The target is a DUF2694 domain-containing protein from Mycobacteriaceae.

Target sequence: MFEAASRDESVIVQVGRRGDTVSVQLEPAAMDLTDHELANRIVRLNTLAYLRSQLAIREEMYANRVEGISVTLPTERQVEAYAATCDF

Starting minibinder: SKEFKEKLKEVEKFFEKILRVLPIIRNNPNLSKGERANLIEGLFASGKANVEEALKKSGLSEEDKEEIRELADEFEKIRSKELLAL

Every structure and every effect on binding described here is a computed prediction, not a measurement.

## Variant 1

Is binding better after swapping the binder's leucine 39 to glutamine, glycine 42 to leucine and arginine 79 to tyrosine, or not?

Prediction: Not. It's far worse. Gln39 keeps leucine's contact with target Asn46 and adds a hydrogen bond, Leu42 reaches target Thr21, and position 79 stays off the interface. These apparent gains don't explain the drop. The starting sequence remains the working design.

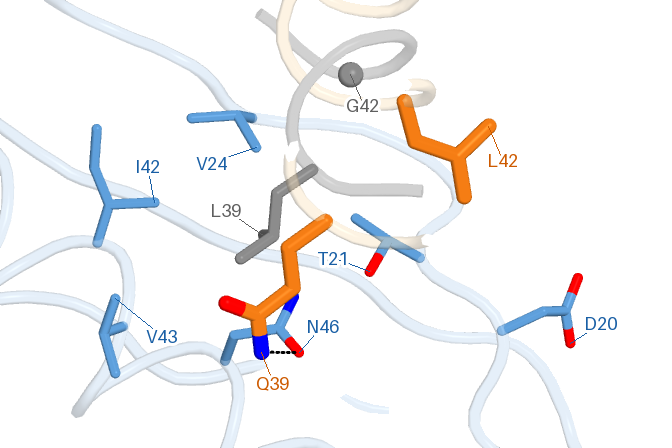
Gln39 and Leu42 near target Thr21 and Asn46, with old side chains gray, new ones orange and target residues blue. Dashes in these pictures mark polar contacts in a single prediction; some don't hold up in repeat predictions, and the text doesn't count them.

## Variant 2

Is the variant with arginine 20 to glutamate, valine 21 to alanine, glycine 42 to alanine and serine 46 to leucine going to bind worse?

Prediction: Yes, far worse, with no reliable placement on the target. Arg20 forms a salt bridge with target Asp35, so glutamate probably turns attraction into repulsion. Ala21 also offers less to pack against target Leu38 and Ala39.

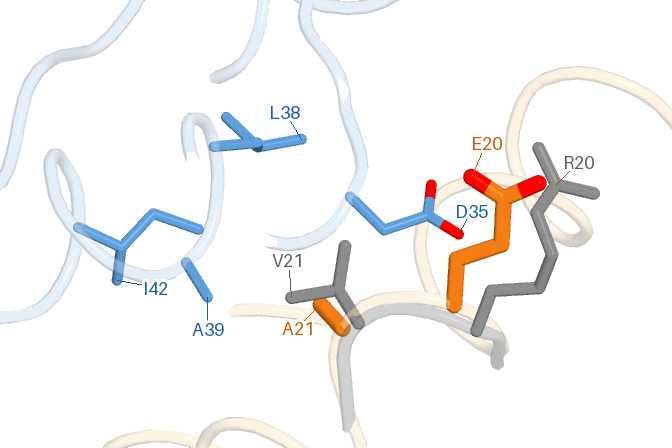
Glu20 and Ala21 overlaid on the working design's pose, near target Asp35 and Leu38.

## Variant 3

Is binding impaired by arginine 20 to glutamine, leucine 39 to valine, leucine 43 to tryptophan and serine 46 to alanine?

Prediction: Yes, severely, and the binding geometry is uncertain. Glutamine lacks the charge that pairs with target Asp35, and alanine lacks the hydroxyl of Ser46, which hydrogen-bonds to the backbone of target Val24 and Leu26. Either could matter.

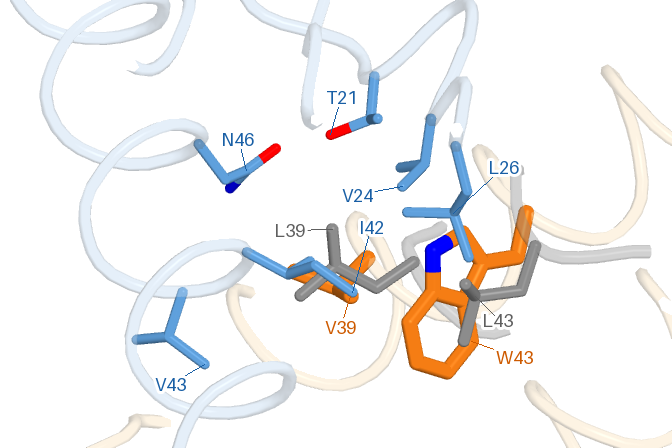
Val39 and Trp43 near target Val24, Ile42 and Asn46.

## Variant 4

Is binding better after lysine 17 to arginine, arginine 20 to glutamate, leucine 39 to alanine and asparagine 50 to glutamate, or not?

Prediction: Not. It's much worse, and no clear complex emerges. Arg17 preserves a positive charge, but Glu20 again puts an acid where target Asp35 had a basic partner, a likely liability.

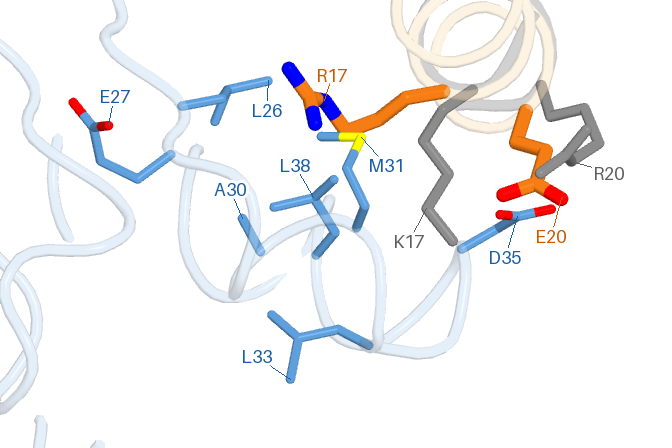
Arg17 and Glu20 overlaid on the working design's pose, near target Met31 and Asp35.

## Variant 5

Is the variant with phenylalanine 14 to methionine, glycine 42 to leucine and glutamate 67 to lysine going to bind worse?

Prediction: No, better. Gly42 only grazes target Val24, whereas Leu42 lies along the target strand from Thr21 to Val24, and binder Asn38 gains a hydrogen bond to Thr21's backbone. Met14 keeps target Met31 but gives up Leu26, which binder Leu43 picks up. Lys67 makes no lasting contact.

Covering the strand plausibly outweighs the lost contacts, including binder Leu39's with target Asn46, though Leu42 also appears in variant 1, so its company matters. This becomes the working design.

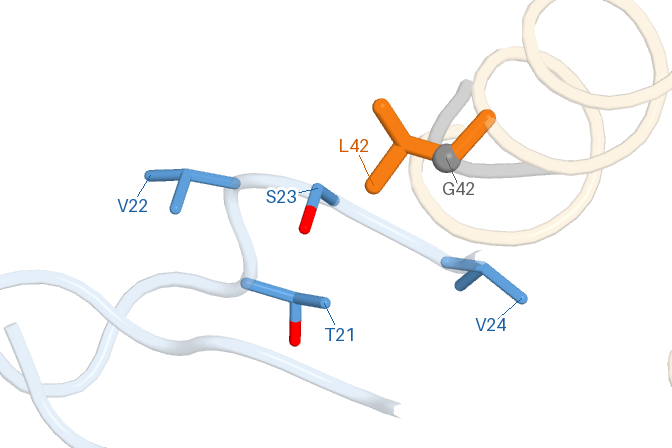
Glycine 42 to leucine, beside target Thr21 through Val24.

## Variant 6

Is binding impaired by methionine 14 to phenylalanine, valine 21 to alanine, asparagine 50 to tyrosine and glutamate 62 to glutamine?

Prediction: Yes, impaired. Phe14 regains target Leu26, but the smaller Ala21 loses target Asp35 and Ala39, keeping only Leu38. Tyr50 trades a hydrogen bond to Leu26's backbone for contact with target Pro28, and position 62 stays clear of the target. Thinner packing at 21 may contribute.

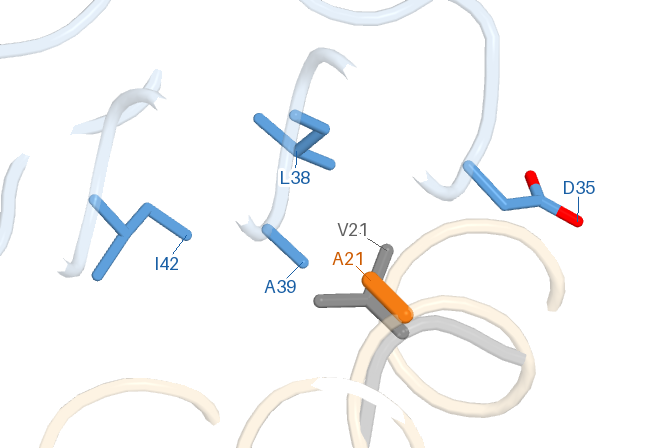
Valine 21 to alanine, near target Asp35, Leu38 and Ala39.

## Variant 7

Is binding better after isoleucine 24 to valine, leucine 39 to isoleucine and asparagine 50 to lysine, or not?

Prediction: Not. It's worse. The shorter Val24 keeps target Ala39 but no longer reaches Asp35 or His36, and both Lys50 and binder Ser46 lose their hold on target Leu26's backbone. Ile39 meets target Val43 and binder Lys13 pairs with target Asp32, apparently without compensating.

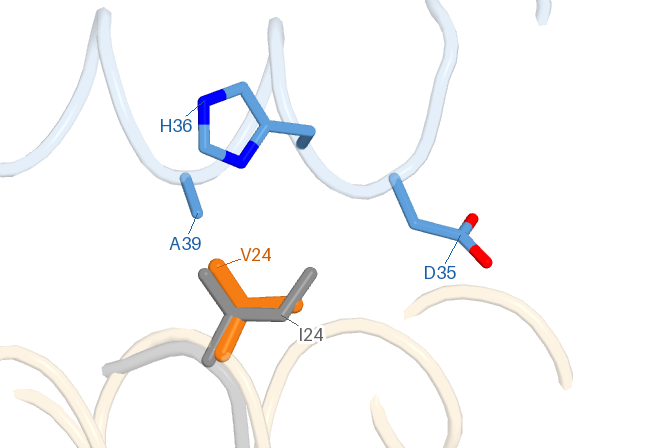
Isoleucine 24 to valine, near target Asp35, His36 and Ala39.

## Variant 8

Is the variant with valine 21 to histidine, isoleucine 24 to histidine and leucine 39 to serine going to bind worse?

Prediction: Yes, far worse, with no dependable docking position. Val21 and Ile24 rest on the target helix around Ala39, a largely nonpolar patch that may suit polar histidine rings poorly.

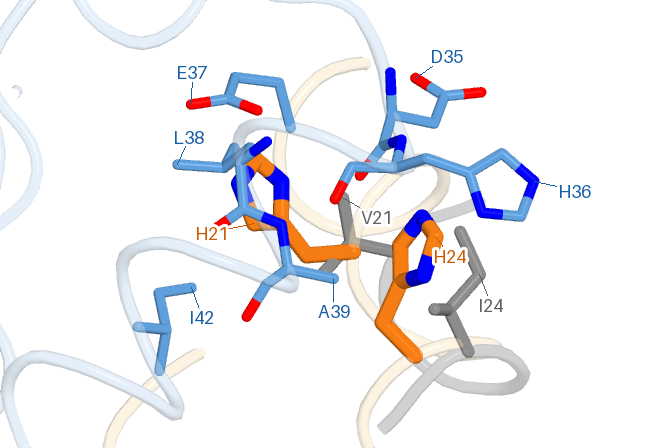
His21 and His24 overlaid on the working design's pose, near target His36 and Ala39.

## Variant 9

Is binding impaired by isoleucine 25 to leucine, leucine 31 to phenylalanine and leucine 42 to methionine?

Prediction: Yes, impaired. Leu25 shifts from target Ile42 to Ala39, Phe31 keeps target Val43, and Met42 stays on the strand but loses target Thr21. Binder Ser46 even regains a hydrogen bond to target Val24. These modest changes leave the cause unclear.

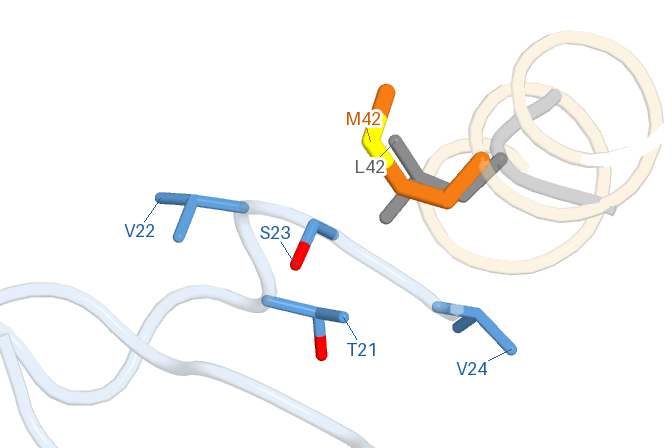
Leucine 42 to methionine, beside target Thr21 through Val24.

## Variant 10

Is binding better after lysine 17 to phenylalanine, leucine 43 to glycine and serine 46 to leucine, or not?

Prediction: Not. It's far worse, and the arrangement is unresolved. Lys17 lays its hydrocarbon stem on target Met31 and Leu38, while its charged tip engages Asp35 and the Leu33 backbone. Phenylalanine cannot supply those polar links, and glycine may weaken the binder's second helix.

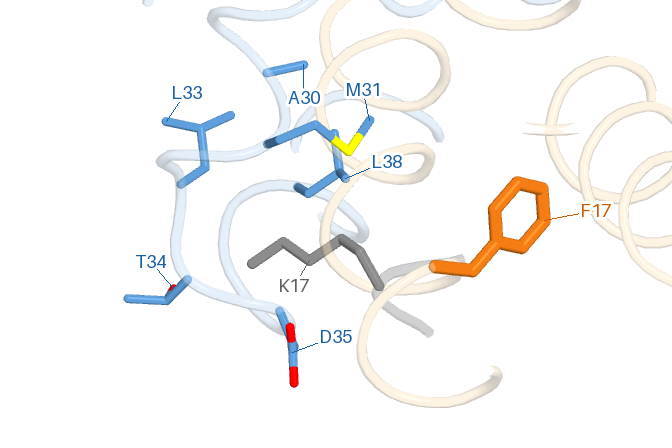
Phe17 overlaid on the working design's pose, near target Met31, Leu33 and Asp35.

## Variant 11

Is the variant with lysine 17 to arginine, isoleucine 24 to valine and isoleucine 25 to leucine going to bind worse?

Prediction: Yes, much worse, with no trustworthy placement despite conservative swaps. Val24 and Leu25 each appear in earlier variants that still dock, so arginine's broader tip may fit poorly by target Leu33 and Asp35, or smaller penalties may add up.

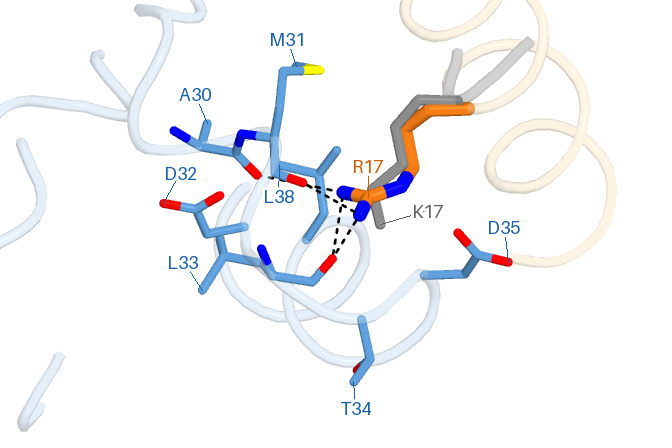
Lysine 17 to arginine, near target Leu33, Asp35 and Leu38.

## Variant 12

Is binding impaired by lysine 17 to asparagine, valine 21 to tyrosine and leucine 31 to tyrosine?

Prediction: Yes, heavily, and the binder finds no convincing position. Short, neutral asparagine cannot reproduce the salt bridge to target Asp35, and tyrosine may crowd valine's place against target Leu38 and Ala39.

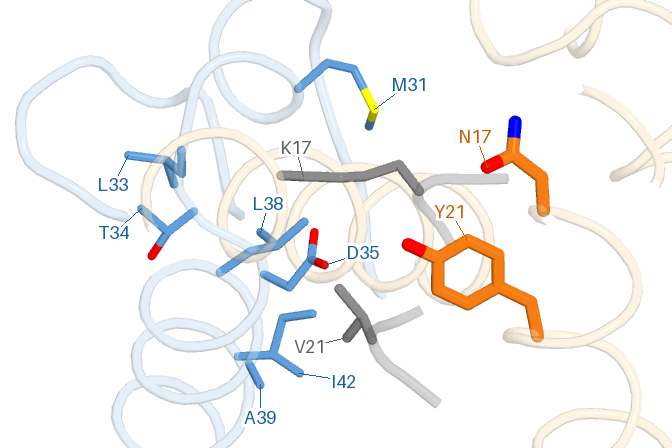
Asn17 and Tyr21 overlaid on the working design's pose, near target Asp35 and Leu38.

## Variant 13

Is binding better after arginine 20 to aspartate, isoleucine 24 to valine, leucine 42 to tyrosine and leucine 43 to glutamine, or not?

Prediction: Not. It's far worse, with no clear docking. Asp20 probably repels target Asp35, while Gln43 puts a polar group where leucine touches the nonpolar target Leu26.

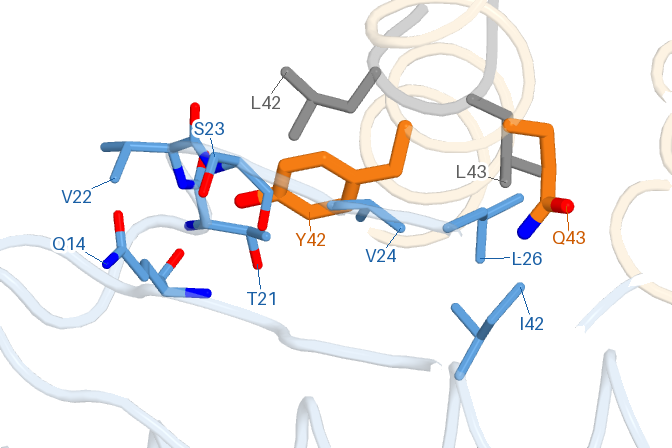
Tyr42 and Gln43 overlaid on the working design's pose, near target Val24 and Leu26.

## Variant 14

Is the variant with lysine 17 to asparagine, isoleucine 24 to phenylalanine and leucine 31 to tryptophan going to bind worse?

Prediction: Yes, far worse, and the geometry is again uncertain. Losing lysine's charge beside target Asp35 is a recurring suspect, so this says little about the aromatic rings themselves.

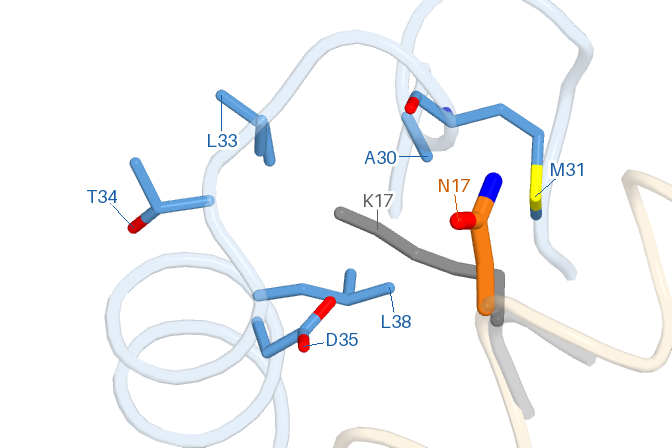
Asn17 overlaid on the working design's pose, near target Leu33 and Asp35.

## Variant 15

Is binding impaired by leucine 42 to methionine, serine 46 to arginine and asparagine 50 to serine?

Prediction: No, it's roughly preserved. Positions 46 and 50 give up their hydrogen bonds to target Leu26, and Met42 loses target Val24. However, the long Arg46 lies against Val24 and hydrogen-bonds to target Gln25, perhaps offering another way to grip the strand. The working design is unchanged.

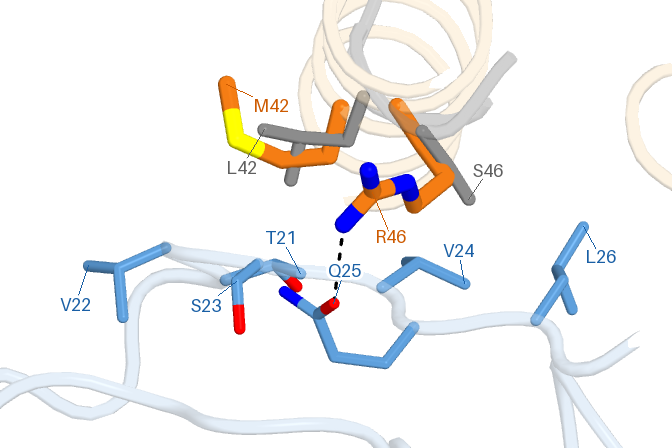
Met42 and Arg46 beside target Thr21 through Leu26.

## Variant 16

Is binding better after arginine 20 to glutamine, isoleucine 25 to threonine, leucine 39 to glutamate and leucine 42 to phenylalanine, or not?

Prediction: Not. It's much worse, with no reliable complex. Gln20 forfeits the salt bridge to target Asp35, while Thr25 and Glu39 bring polar groups toward target Ile42, probably a poor match.

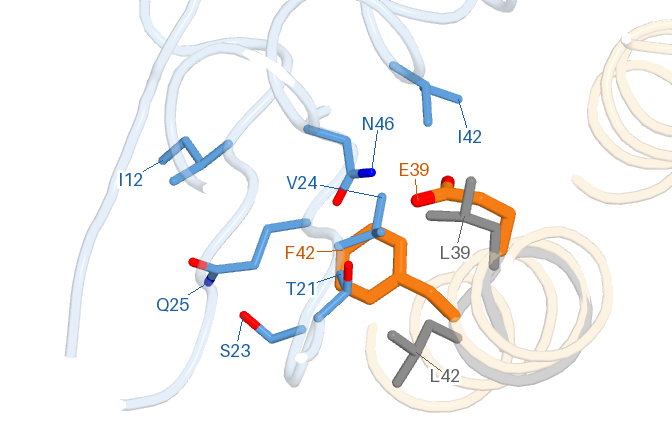
Glu39 and Phe42 overlaid on the working design's pose, near target Thr21, Val24 and Ile42.

## Variant 17

Is the variant with isoleucine 24 to tryptophan, leucine 39 to phenylalanine, glycine 47 to alanine and alanine 54 to isoleucine going to bind worse?

Prediction: No, better. Leu39 only brushes the target, but Phe39 settles against target Val24, Ile42, Val43 and Asn46, spanning strand and helix. Trp24 keeps isoleucine's partners, target Asp35, His36 and Ala39, with a broader surface. Binder Ser46 regains its bond to target Val24, while binder Ile25 and Leu43 lose target Ile42 and Leu26, respectively.

Fuller packing is a plausible explanation, though Ala47 and Ile54, neither in steady contact with the target, might stabilize the binder's helix. All four swaps enter the working design.

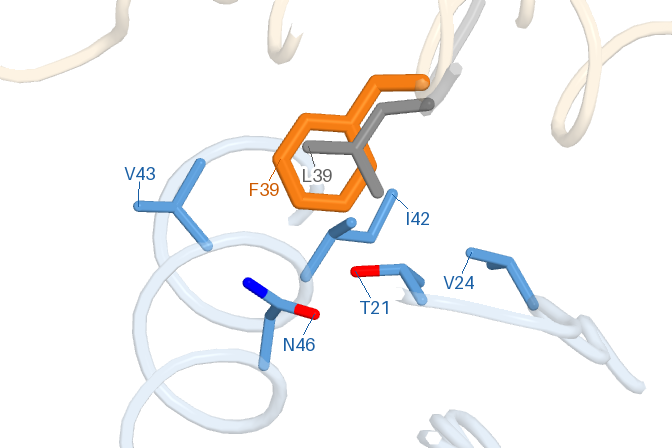
Leucine 39 to phenylalanine, near target Val24, Ile42, Val43 and Asn46.

## Variant 18

Is binding impaired by arginine 20 to valine, asparagine 38 to leucine and leucine 42 to methionine?

Prediction: Yes, severely, with no credible placement. Met42 still docks in earlier variants, so suspicion falls on removing the charge facing target Asp35 and the amide of Asn38, the residue that bonds to target Thr21's backbone.

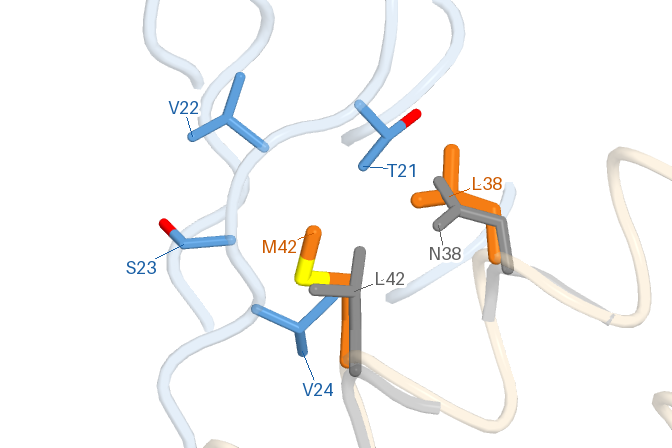
Leu38 and Met42 overlaid on the working design's pose, beside target Thr21 through Val24.

## Variant 19

Is binding better after leucine 31 to glutamine, leucine 42 to isoleucine and asparagine 50 to threonine, or not?

Prediction: Not. It's far worse. Polar Gln31 leaves target Val43, as does binder Phe39, and Ile42 loses target Val24. Neither Thr50 nor binder Ser46 holds target Leu26's backbone. The interface seems to loosen on both helix and strand, despite a few new contacts.

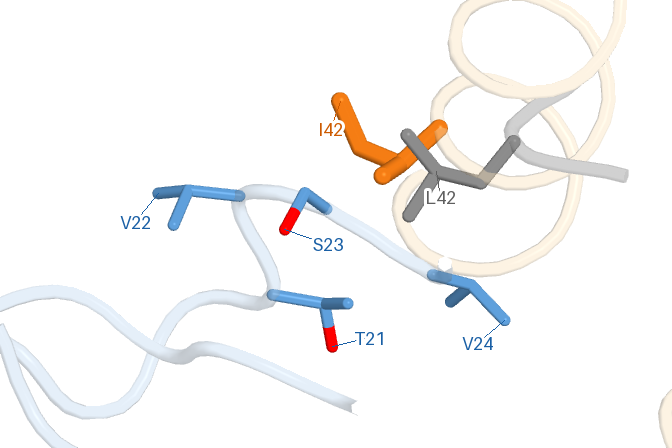
Leucine 42 to isoleucine, beside target Thr21 through Val24.

## What the target wants

The best design overall is variant 17, which includes the swaps from variant 5. It has a confidently modelled interface and is predicted to bind better than the start.

Final sequence: SKEFKEKLKEVEKMFEKILRVLPWIRNNPNLSKGERANFIELLFASAKANVEEILKKSGLSEEDKEKIRELADEFEKIRSKELLAL

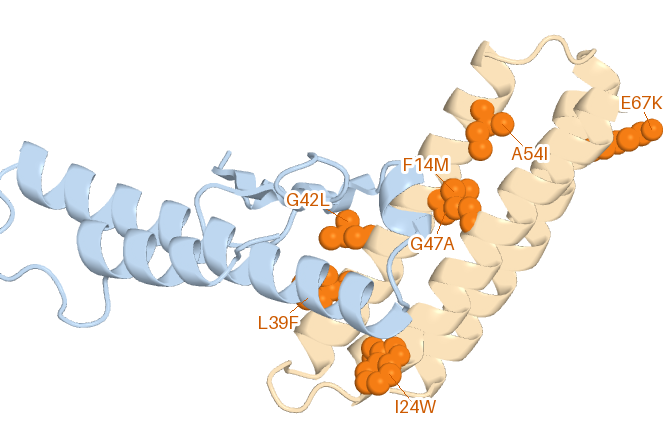
The final complex, with the target pale blue, the binder pale orange and side chains that differ from the start as orange spheres.

Swaps always come in groups, so individual preferences are inferences. The predictions favor binder Lys17 and Arg20 facing target Asp35. Every variant that replaces either fares far worse, even with arginine at 17.

Against the target's helices, they favor nonpolar packing from the binder: Met14 on Met31, compact Val21 on Leu38 and Ala39, broad Trp24 across His36 and Ala39, Ile25 on Ala39, and Leu31 on Val43. Binder Phe39 bridges helix and strand.

Along the target strand, they favor binder Leu42 for coverage, with Asn38, Ser46 and Asn50 hydrogen-bonding to the backbone. Positions 46 and 50 show some latitude, since arginine and serine are tolerated there alongside Met42.

The predictions argue against acidic or neutral residues at binder positions 17 and 20, smaller side chains at 21 and 24, and polar replacements at 21, 31 and 39.